Side-chain substitutions in a nanobody designed against a SnoaL-like protein

The target was a SnoaL-like domain-containing protein from Pseudomonadota. Its binding site comprised a helical segment, neighboring strands and adjoining loops.

Target sequence: MSMDTDPIRRFLHTQAACWNAGDKAGFLSAYREAAPAGLTIEYVGQPASDGWPVLDAMWARQNAAIAIEEVALIVNGNEAACHNRNLVRGTERAIETIELYRFDSEGRLAVRYFIARP

Starting nanobody (VHH) sequence: EVQLLESGGGEVQPGGSLRLSCAASGFTVSKNLMSWYRQAPGKQREWVSTIEEDGKINYAESVKGRFTISRDNAKNTLYLQMSSLRAEDTAVYYCAKPPSEDEGYYYPFFIYWGQGTLVTVKP

In silico complex, binder last:
Amino acid sequence: MSMDTDPIRRFLHTQAACWNAGDKAGFLSAYREAAPAGLTIEYVGQPASDGWPVLDAMWARQNAAIAIEEVALIVNGNEAACHNRNLVRGTERAIETIELYRFDSEGRLAVRYFIARP
Amino acid sequence: EVQLLESGGGEVQPGGSLRLSCAASGFTVSKNLMSWYRQAPGKQREWVSTIEEDGKINYAESVKGRFTISRDNAKNTLYLQMSSLRAEDTAVYYCAKPPSEDEGYYYPFFIYWGQGTLVTVKP
């Protein structure tokens, strides 16, 4: 079966597909299903914070300008590491990210973004 | 503080022309990648044109040959000259400072948007 049966892999592919399709409702729904007990997001180098306002801001500021291209995804147990190229529309430029996803037994999701530092 | 202020929108007849302006403050337009986007009613915001720091220009296929992006370094202003306007060009037009190479590697969420200027092409 070519379908993703791993819930973590399915979530990561669904949220990225919704992002690229401009489907905000689907994007947020994927995160609500993945993180029923809470979502935190950290940009490494800055404090972690409540992820729901971060997702809303990310969409509002970035969705029209950025397309996601998955380079690699590794899922191991309750954690995943993803290398994405975040393509800037109208250019050949991409912002490279390493994204770490950790799901706990209580239904919380913690996301950490590694982005190059100056 | 980075600010972008669009102006120049209005109503035009089909085939008409308008020039949009984006007055920038808090950074130097010529040292940054700058873009125009638009959002028609009920549609996603879509990319229109980009001018890069080195002057490289790209256009969306739907506007190629009709729109021209430019900048005025002395006035720190980005422009979009629109010609041969059509009904489907009706939209709110946004100026954007997407991640530059220096910023994009470190802070991809620092895309700055103006508040937009409405262009209406009459039926």

Numbering is sequential along each chain. Initially, the binder's framework lay against target Arg61, Ala64 and Ala65, CDR2 met target Gly90, Thr91 and Arg93, and CDR3 reached target Gln62, Ile95 and Arg117. Every substitution was made in the binder, on the best design so far (the baseline). All structures and outcomes were model predictions, untested by experiment.

1. The first design changed threonine 50 to tyrosine, proline 99 to methionine, tyrosine 105 to proline and proline 108 to leucine. Of the original residues, only Pro99 had made firm contact, with target Ile95. Predicted affinity fell. Tyr50, Met99 and Leu108 all found packing partners, but the binder shifted and its Asn58 lost a hydrogen bond to the target Gly90 backbone. The displacement may have outweighed the added packing.

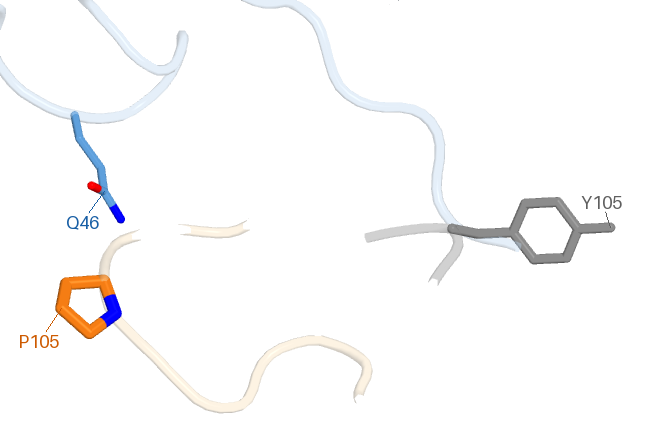
Tyrosine 105 to proline near target Gln46, with the old binder overlaid on the new pose (old side chain gray, new orange, target blue). Each close-up shows one of several predicted models, with close polar atoms joined by dashes; the discussion ignores those that don't recur across predictions.

2. Glycine 104 to lysine, phenylalanine 109 to aspartate and isoleucine 111 to glutamine were combined. The first two positions had only grazed the target, whereas Ile111 had packed against target Gln62 and bonded through its backbone to target Arg61. The calculation disfavored this design. Asp109 formed a salt bridge with target Arg61, but Gln111 exchanged both earlier contacts for one with target Ala65. Placing polar groups against the helix possibly cost more in desolvation than it returned.

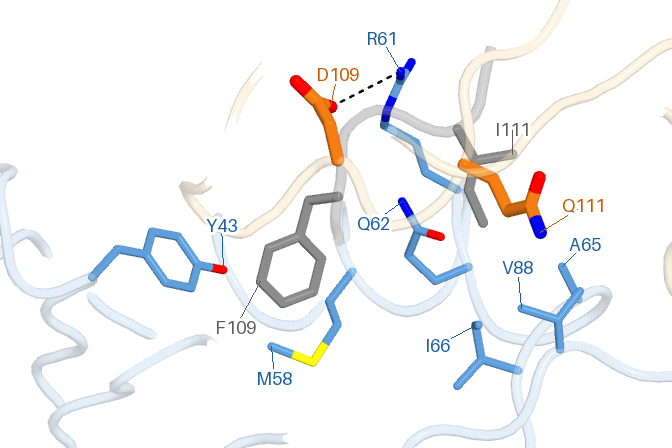
Isoleucine 111 to glutamine and phenylalanine 109 to aspartate, with target Arg61, Gln62 and Ala65.

3. The substitutions were leucine 33 to glutamate, threonine 50 to glutamine, phenylalanine 109 to valine and phenylalanine 110 to glutamine. Leu33 had rested on target Thr91 and Arg93; the others had made marginal contact. By the model, binding became far less likely. The binder could not be placed reliably, leaving no contacts to interpret.

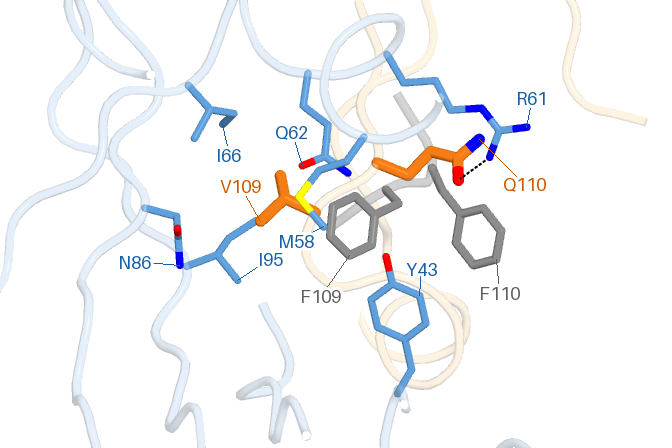
Phenylalanine 109 to valine and phenylalanine 110 to glutamine, with target Arg61, Gln62 and Ile95.

4. Glutamate 53 to aspartate was joined by asparagine 58 to histidine and isoleucine 111 to arginine. On the target, these positions had engaged Arg93, Gly90 and the Arg61–Gln62 pair, respectively. The modelled interface deteriorated. Asp53 and His58 preserved their polar bonds, but Arg111 found no lasting partner and the binder moved. A long cation may have been ill suited beside target Arg61.

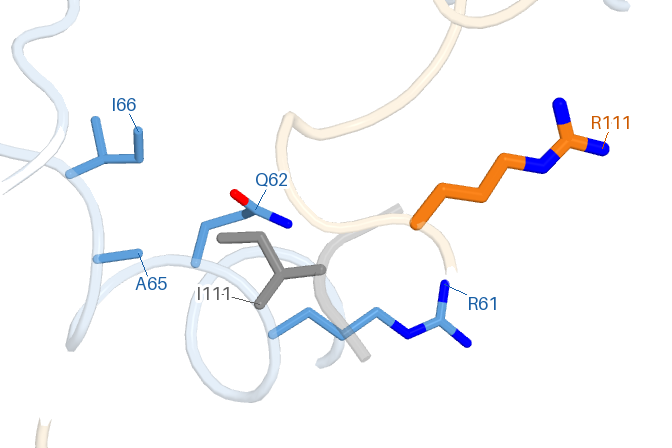
Isoleucine 111 to arginine, with target Arg61, Gln62 and Ala65.

5. A single substitution, glutamate 52 to tryptophan, replaced a CDR2 residue that had touched target Thr91 and formed a salt bridge with target Arg93. It was predicted to weaken binding. Trp52 kept the packing without the charge pair, and binder Asn58 lost its hydrogen bond. Aromatic bulk apparently could not replace the acid.

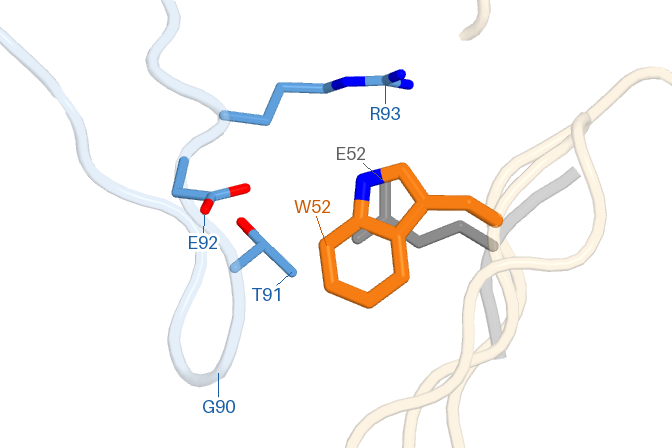
Glutamate 52 to tryptophan, with target Thr91 and Arg93.

6. CDR3 received tyrosine 105 to tryptophan, tyrosine 107 to glutamate, proline 108 to valine and tyrosine 112 to threonine. None of the old residues had more than brushed the target. Predicted affinity was essentially unchanged, and the baseline stood. Trp105 lay against target Arg117 while the other three remained peripheral, suggesting that these positions contributed little in this loop arrangement.

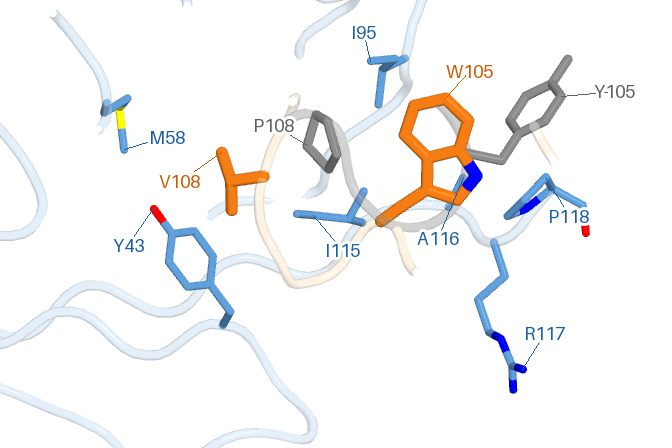
Overlay of tyrosine 105 to tryptophan and proline 108 to valine, with target Ile115 and Arg117.

7. This design changed proline 98 to phenylalanine, proline 99 to leucine and phenylalanine 109 to asparagine. Pro99 had contacted target Ile95, while Pro98 and Phe109 had skimmed target Val88 and Arg61, respectively. The modelled interface improved greatly, and all three substitutions entered the baseline. Phe98 covered target Val88 and Ile95, Asn109 leaned on target Arg61, and Leu99 had no persistent contact. Burial of the hydrophobic strand residues under an aromatic ring was a plausible cause, although it was not isolated.

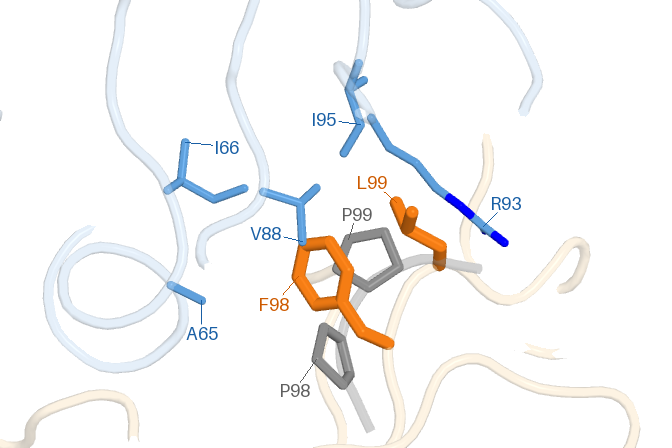
Proline 98 to phenylalanine and proline 99 to leucine, with target Val88 and Ile95.

8. Isoleucine 111 to threonine altered a residue that now packed against target Ala65 and bonded through its backbone to target Arg61. The calculation was indifferent, so isoleucine stayed. Thr111 hydrogen-bonded to target Gln62 instead, which seemed an even trade.

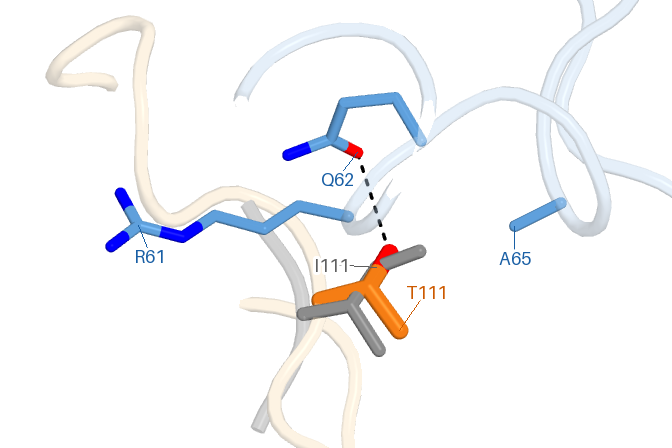
Isoleucine 111 to threonine, with target Arg61, Gln62 and Ala65.

9. Phenylalanine 98 to leucine accompanied leucine 99 to serine and asparagine 109 to phenylalanine. Phe98 had covered target Val88 and Ile95, Asn109 had touched target Arg61, and Leu99 had been free. Predicted affinity held about level, and the baseline was retained. Neither Leu98 nor Ser99 engaged, but Phe109 packed against target Gln62, Asn86, Ile95 and Thr97. One ring may have compensated for the other.

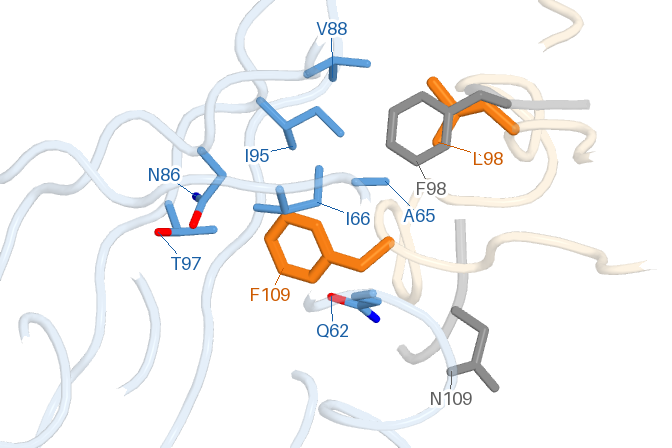
Asparagine 109 to phenylalanine and phenylalanine 98 to leucine, with target Asn86, Val88 and Ile95.

10. Isoleucine 111 to proline revisited the position contacting target Arg61 and Ala65. The calculation favored it, and it was carried forward. Pro111 kept the backbone hydrogen bond and fitted against target Arg61, Gln62 and Ala65, while a backbone bond to target Gln62 passed from binder Pro108 to Phe110. The compact ring probably suited the helix surface and restrained the loop.

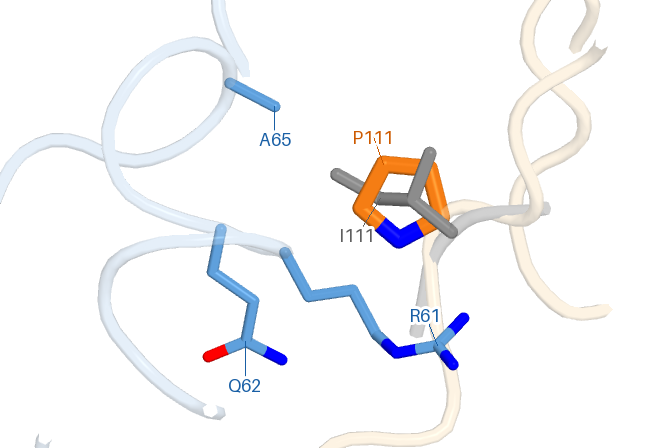
Isoleucine 111 to proline, with target Arg61, Gln62 and Ala65.

11. The substitutions were serine 100 to glycine, tyrosine 105 to aspartate, proline 108 to tryptophan and phenylalanine 110 to glutamate. Ser100 had been free; Tyr105 had touched target Ile95 and Ala116–Pro118, Pro108 target Tyr43 and Arg61, and Phe110 target Gln62 and Ile95. Predicted affinity rose, making this the baseline. Trp108 spanned target Tyr43, Gln46 and Ile115, Glu110 retained the backbone bond to target Gln62, and binder Phe98 gained packing against target Ile66 and Ile95. Gly100 and Asp105 had no stable partners. The added aromatic packing presumably outweighed what was surrendered.

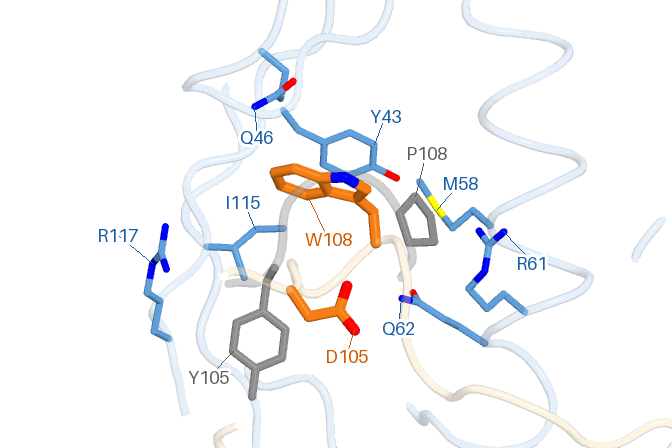
Proline 108 to tryptophan and tyrosine 105 to aspartate, with target Tyr43, Gln46 and Ile115.

12. Glutamate 52 to leucine, phenylalanine 98 to glutamine and tyrosine 107 to arginine were made together. Glu52 had paired with target Arg93, and Phe98 had covered target Ile66, Val88 and Ile95. Tyr107 had by now hydrogen-bonded to target Gln62 and settled on target Ile95 and Ile115. The modelled interface deteriorated sharply. None of the replacements made firm contact, so losing a salt bridge and both rings was the likely cause, in unknown proportions.

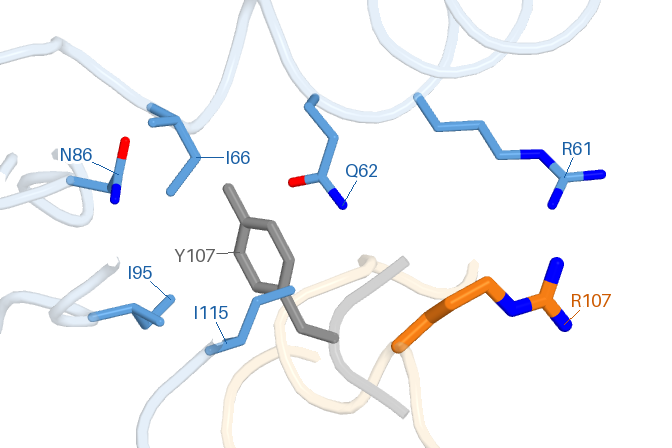
Tyrosine 107 to arginine, with target Gln62, Ile95 and Ile115.

13. Tryptophan 108 to leucine replaced the ring lying across target Tyr43, Gln46 and Ile115. The design was less likely to bind, by the model. Leu108 held no lasting contact, and binder Tyr107 lost its hydrogen bonds to target Gln62. The indole therefore appeared both to supply packing and to position its neighbor.

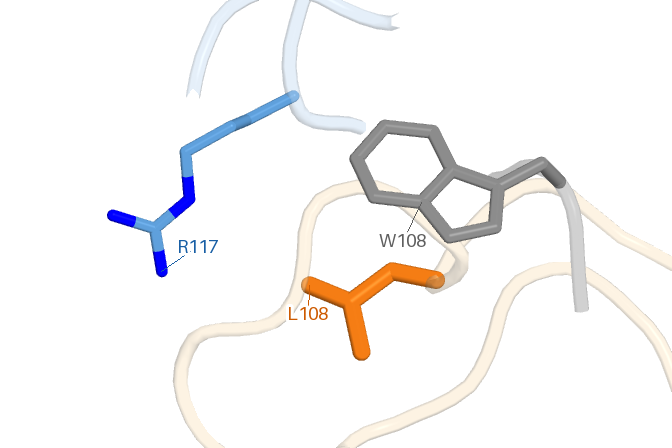
Overlay of tryptophan 108 to leucine, with target Arg117.

14. This design changed asparagine 58 to histidine, phenylalanine 98 to leucine and glutamate 110 to aspartate. Asn58 had bonded to target Gly90 and Glu110 to target Gln62, while Phe98 had occupied the hydrophobic strand patch. The calculation strongly disfavored it. Asp110 gained a salt bridge to target Arg61, but His58 and Leu98 scarcely reached the target. Unlike in design 9, no Phe109 was present to offset the missing ring, which may explain the different outcome.

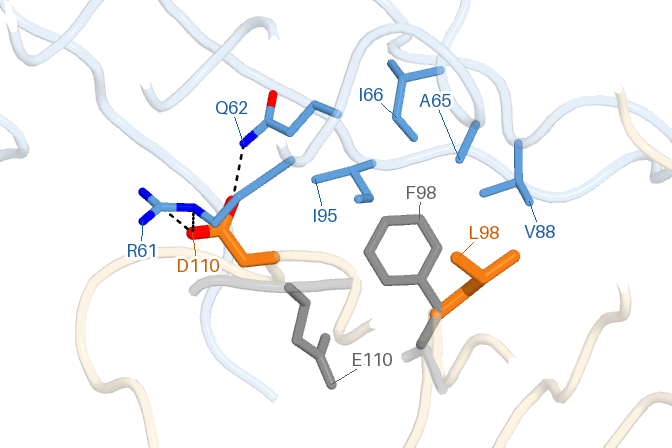
Phenylalanine 98 to leucine and glutamate 110 to aspartate, with target Arg61, Val88 and Ile95.

15. Asparagine 109 to tryptophan enlarged a residue that, in this baseline, only brushed target Arg61. Predicted affinity fell steeply. Trp109 took over target Ile66, Val88 and Ile95, the binder shifted, and its Phe98 lost hold of both isoleucines. The two rings seemed to compete for one patch.

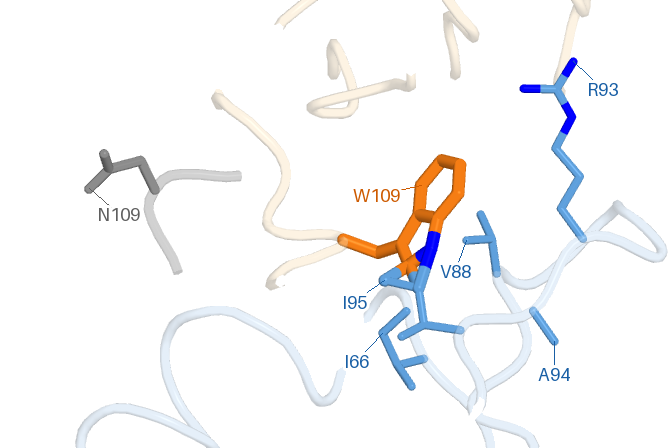
Overlay of asparagine 109 to tryptophan, with target Ile66, Val88 and Ile95.

16. Leucine 33 to isoleucine was combined with tyrosine 106 to arginine and tyrosine 107 to aspartate. Leu33 had touched target Thr91, Tyr106 had been peripheral, and Tyr107 had engaged target Gln62, Ile95 and Ile115. The set was predicted to weaken binding. Ile33 packed against target Thr91 and Arg93, but Arg106 and Asp107 lacked partners, and binder Trp108 left target Tyr43 and Gln46. Removing Tyr107 probably unsettled the loop.

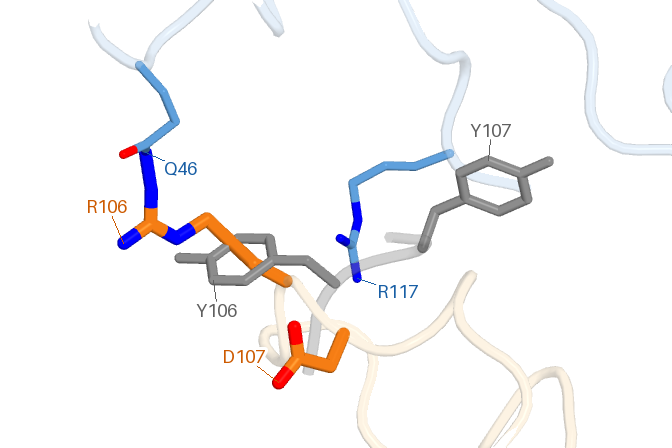
Overlay of tyrosine 107 to aspartate and tyrosine 106 to arginine, with target Gln46 and Arg117.

17. Glutamate 53 to aspartate shortened a side chain paired with target Arg93. The modelled interface was about as favorable as before, and glutamate was kept. Asp53 preserved the salt bridge, suggesting that either acid could reach.

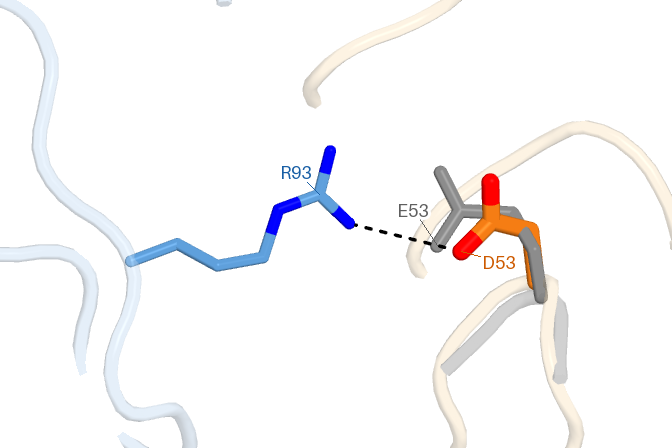
Glutamate 53 to aspartate, with target Arg93.

Design 11 was the best overall, with predicted binding far stronger than at the start. It carried Phe98, Leu99 and Asn109 from design 7, Pro111 from design 10, and its own Gly100, Asp105, Trp108 and Glu110.

Final sequence: EVQLLESGGGEVQPGGSLRLSCAASGFTVSKNLMSWYRQAPGKQREWVSTIEEDGKINYAESVKGRFTISRDNAKNTLYLQMSSLRAEDTAVYYCAKFLGEDEGDYYWNEPYWGQGTLVTVKP

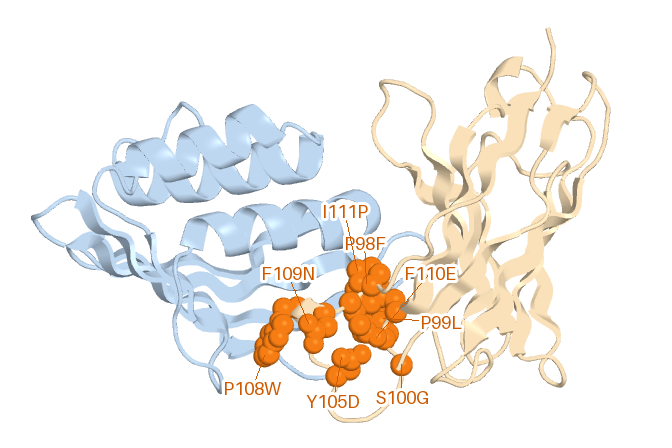
The final complex, with the target pale blue, the binder pale orange and substituted side chains as orange spheres.

The predictions favored a binder that laid aromatic CDR3 side chains over the target's strands: Phe98 on target Ile66, Val88 and Ile95, Tyr107 on target Ile95 and Ile115, and Trp108 on target Tyr43 and Ile115. Of these, only Trp108 was tested alone. Binder Leu99 also joined the hydrophobic patch in the final model. Along the helix, the calculation preferred a compact proline at binder position 111, with binder Tyr107 and the Glu110 backbone hydrogen-bonded to target Gln62. In CDR2, it favored glutamate at position 52 and accepted either acid at 53, both facing target Arg93. Framework Tyr37, Gln44, Arg45, Trp47 and Trp113 also made contact but were never varied.

Disfavored designs included those with a nonpolar residue at binder position 52, a long polar one at 111, leucine at 108, or a charge at 107 once that tyrosine was engaged. The model also argued against removing Phe98 without a compensating ring, or crowding it with tryptophan at 109. New salt bridges to target Arg61 did not make up for lost packing in any prediction.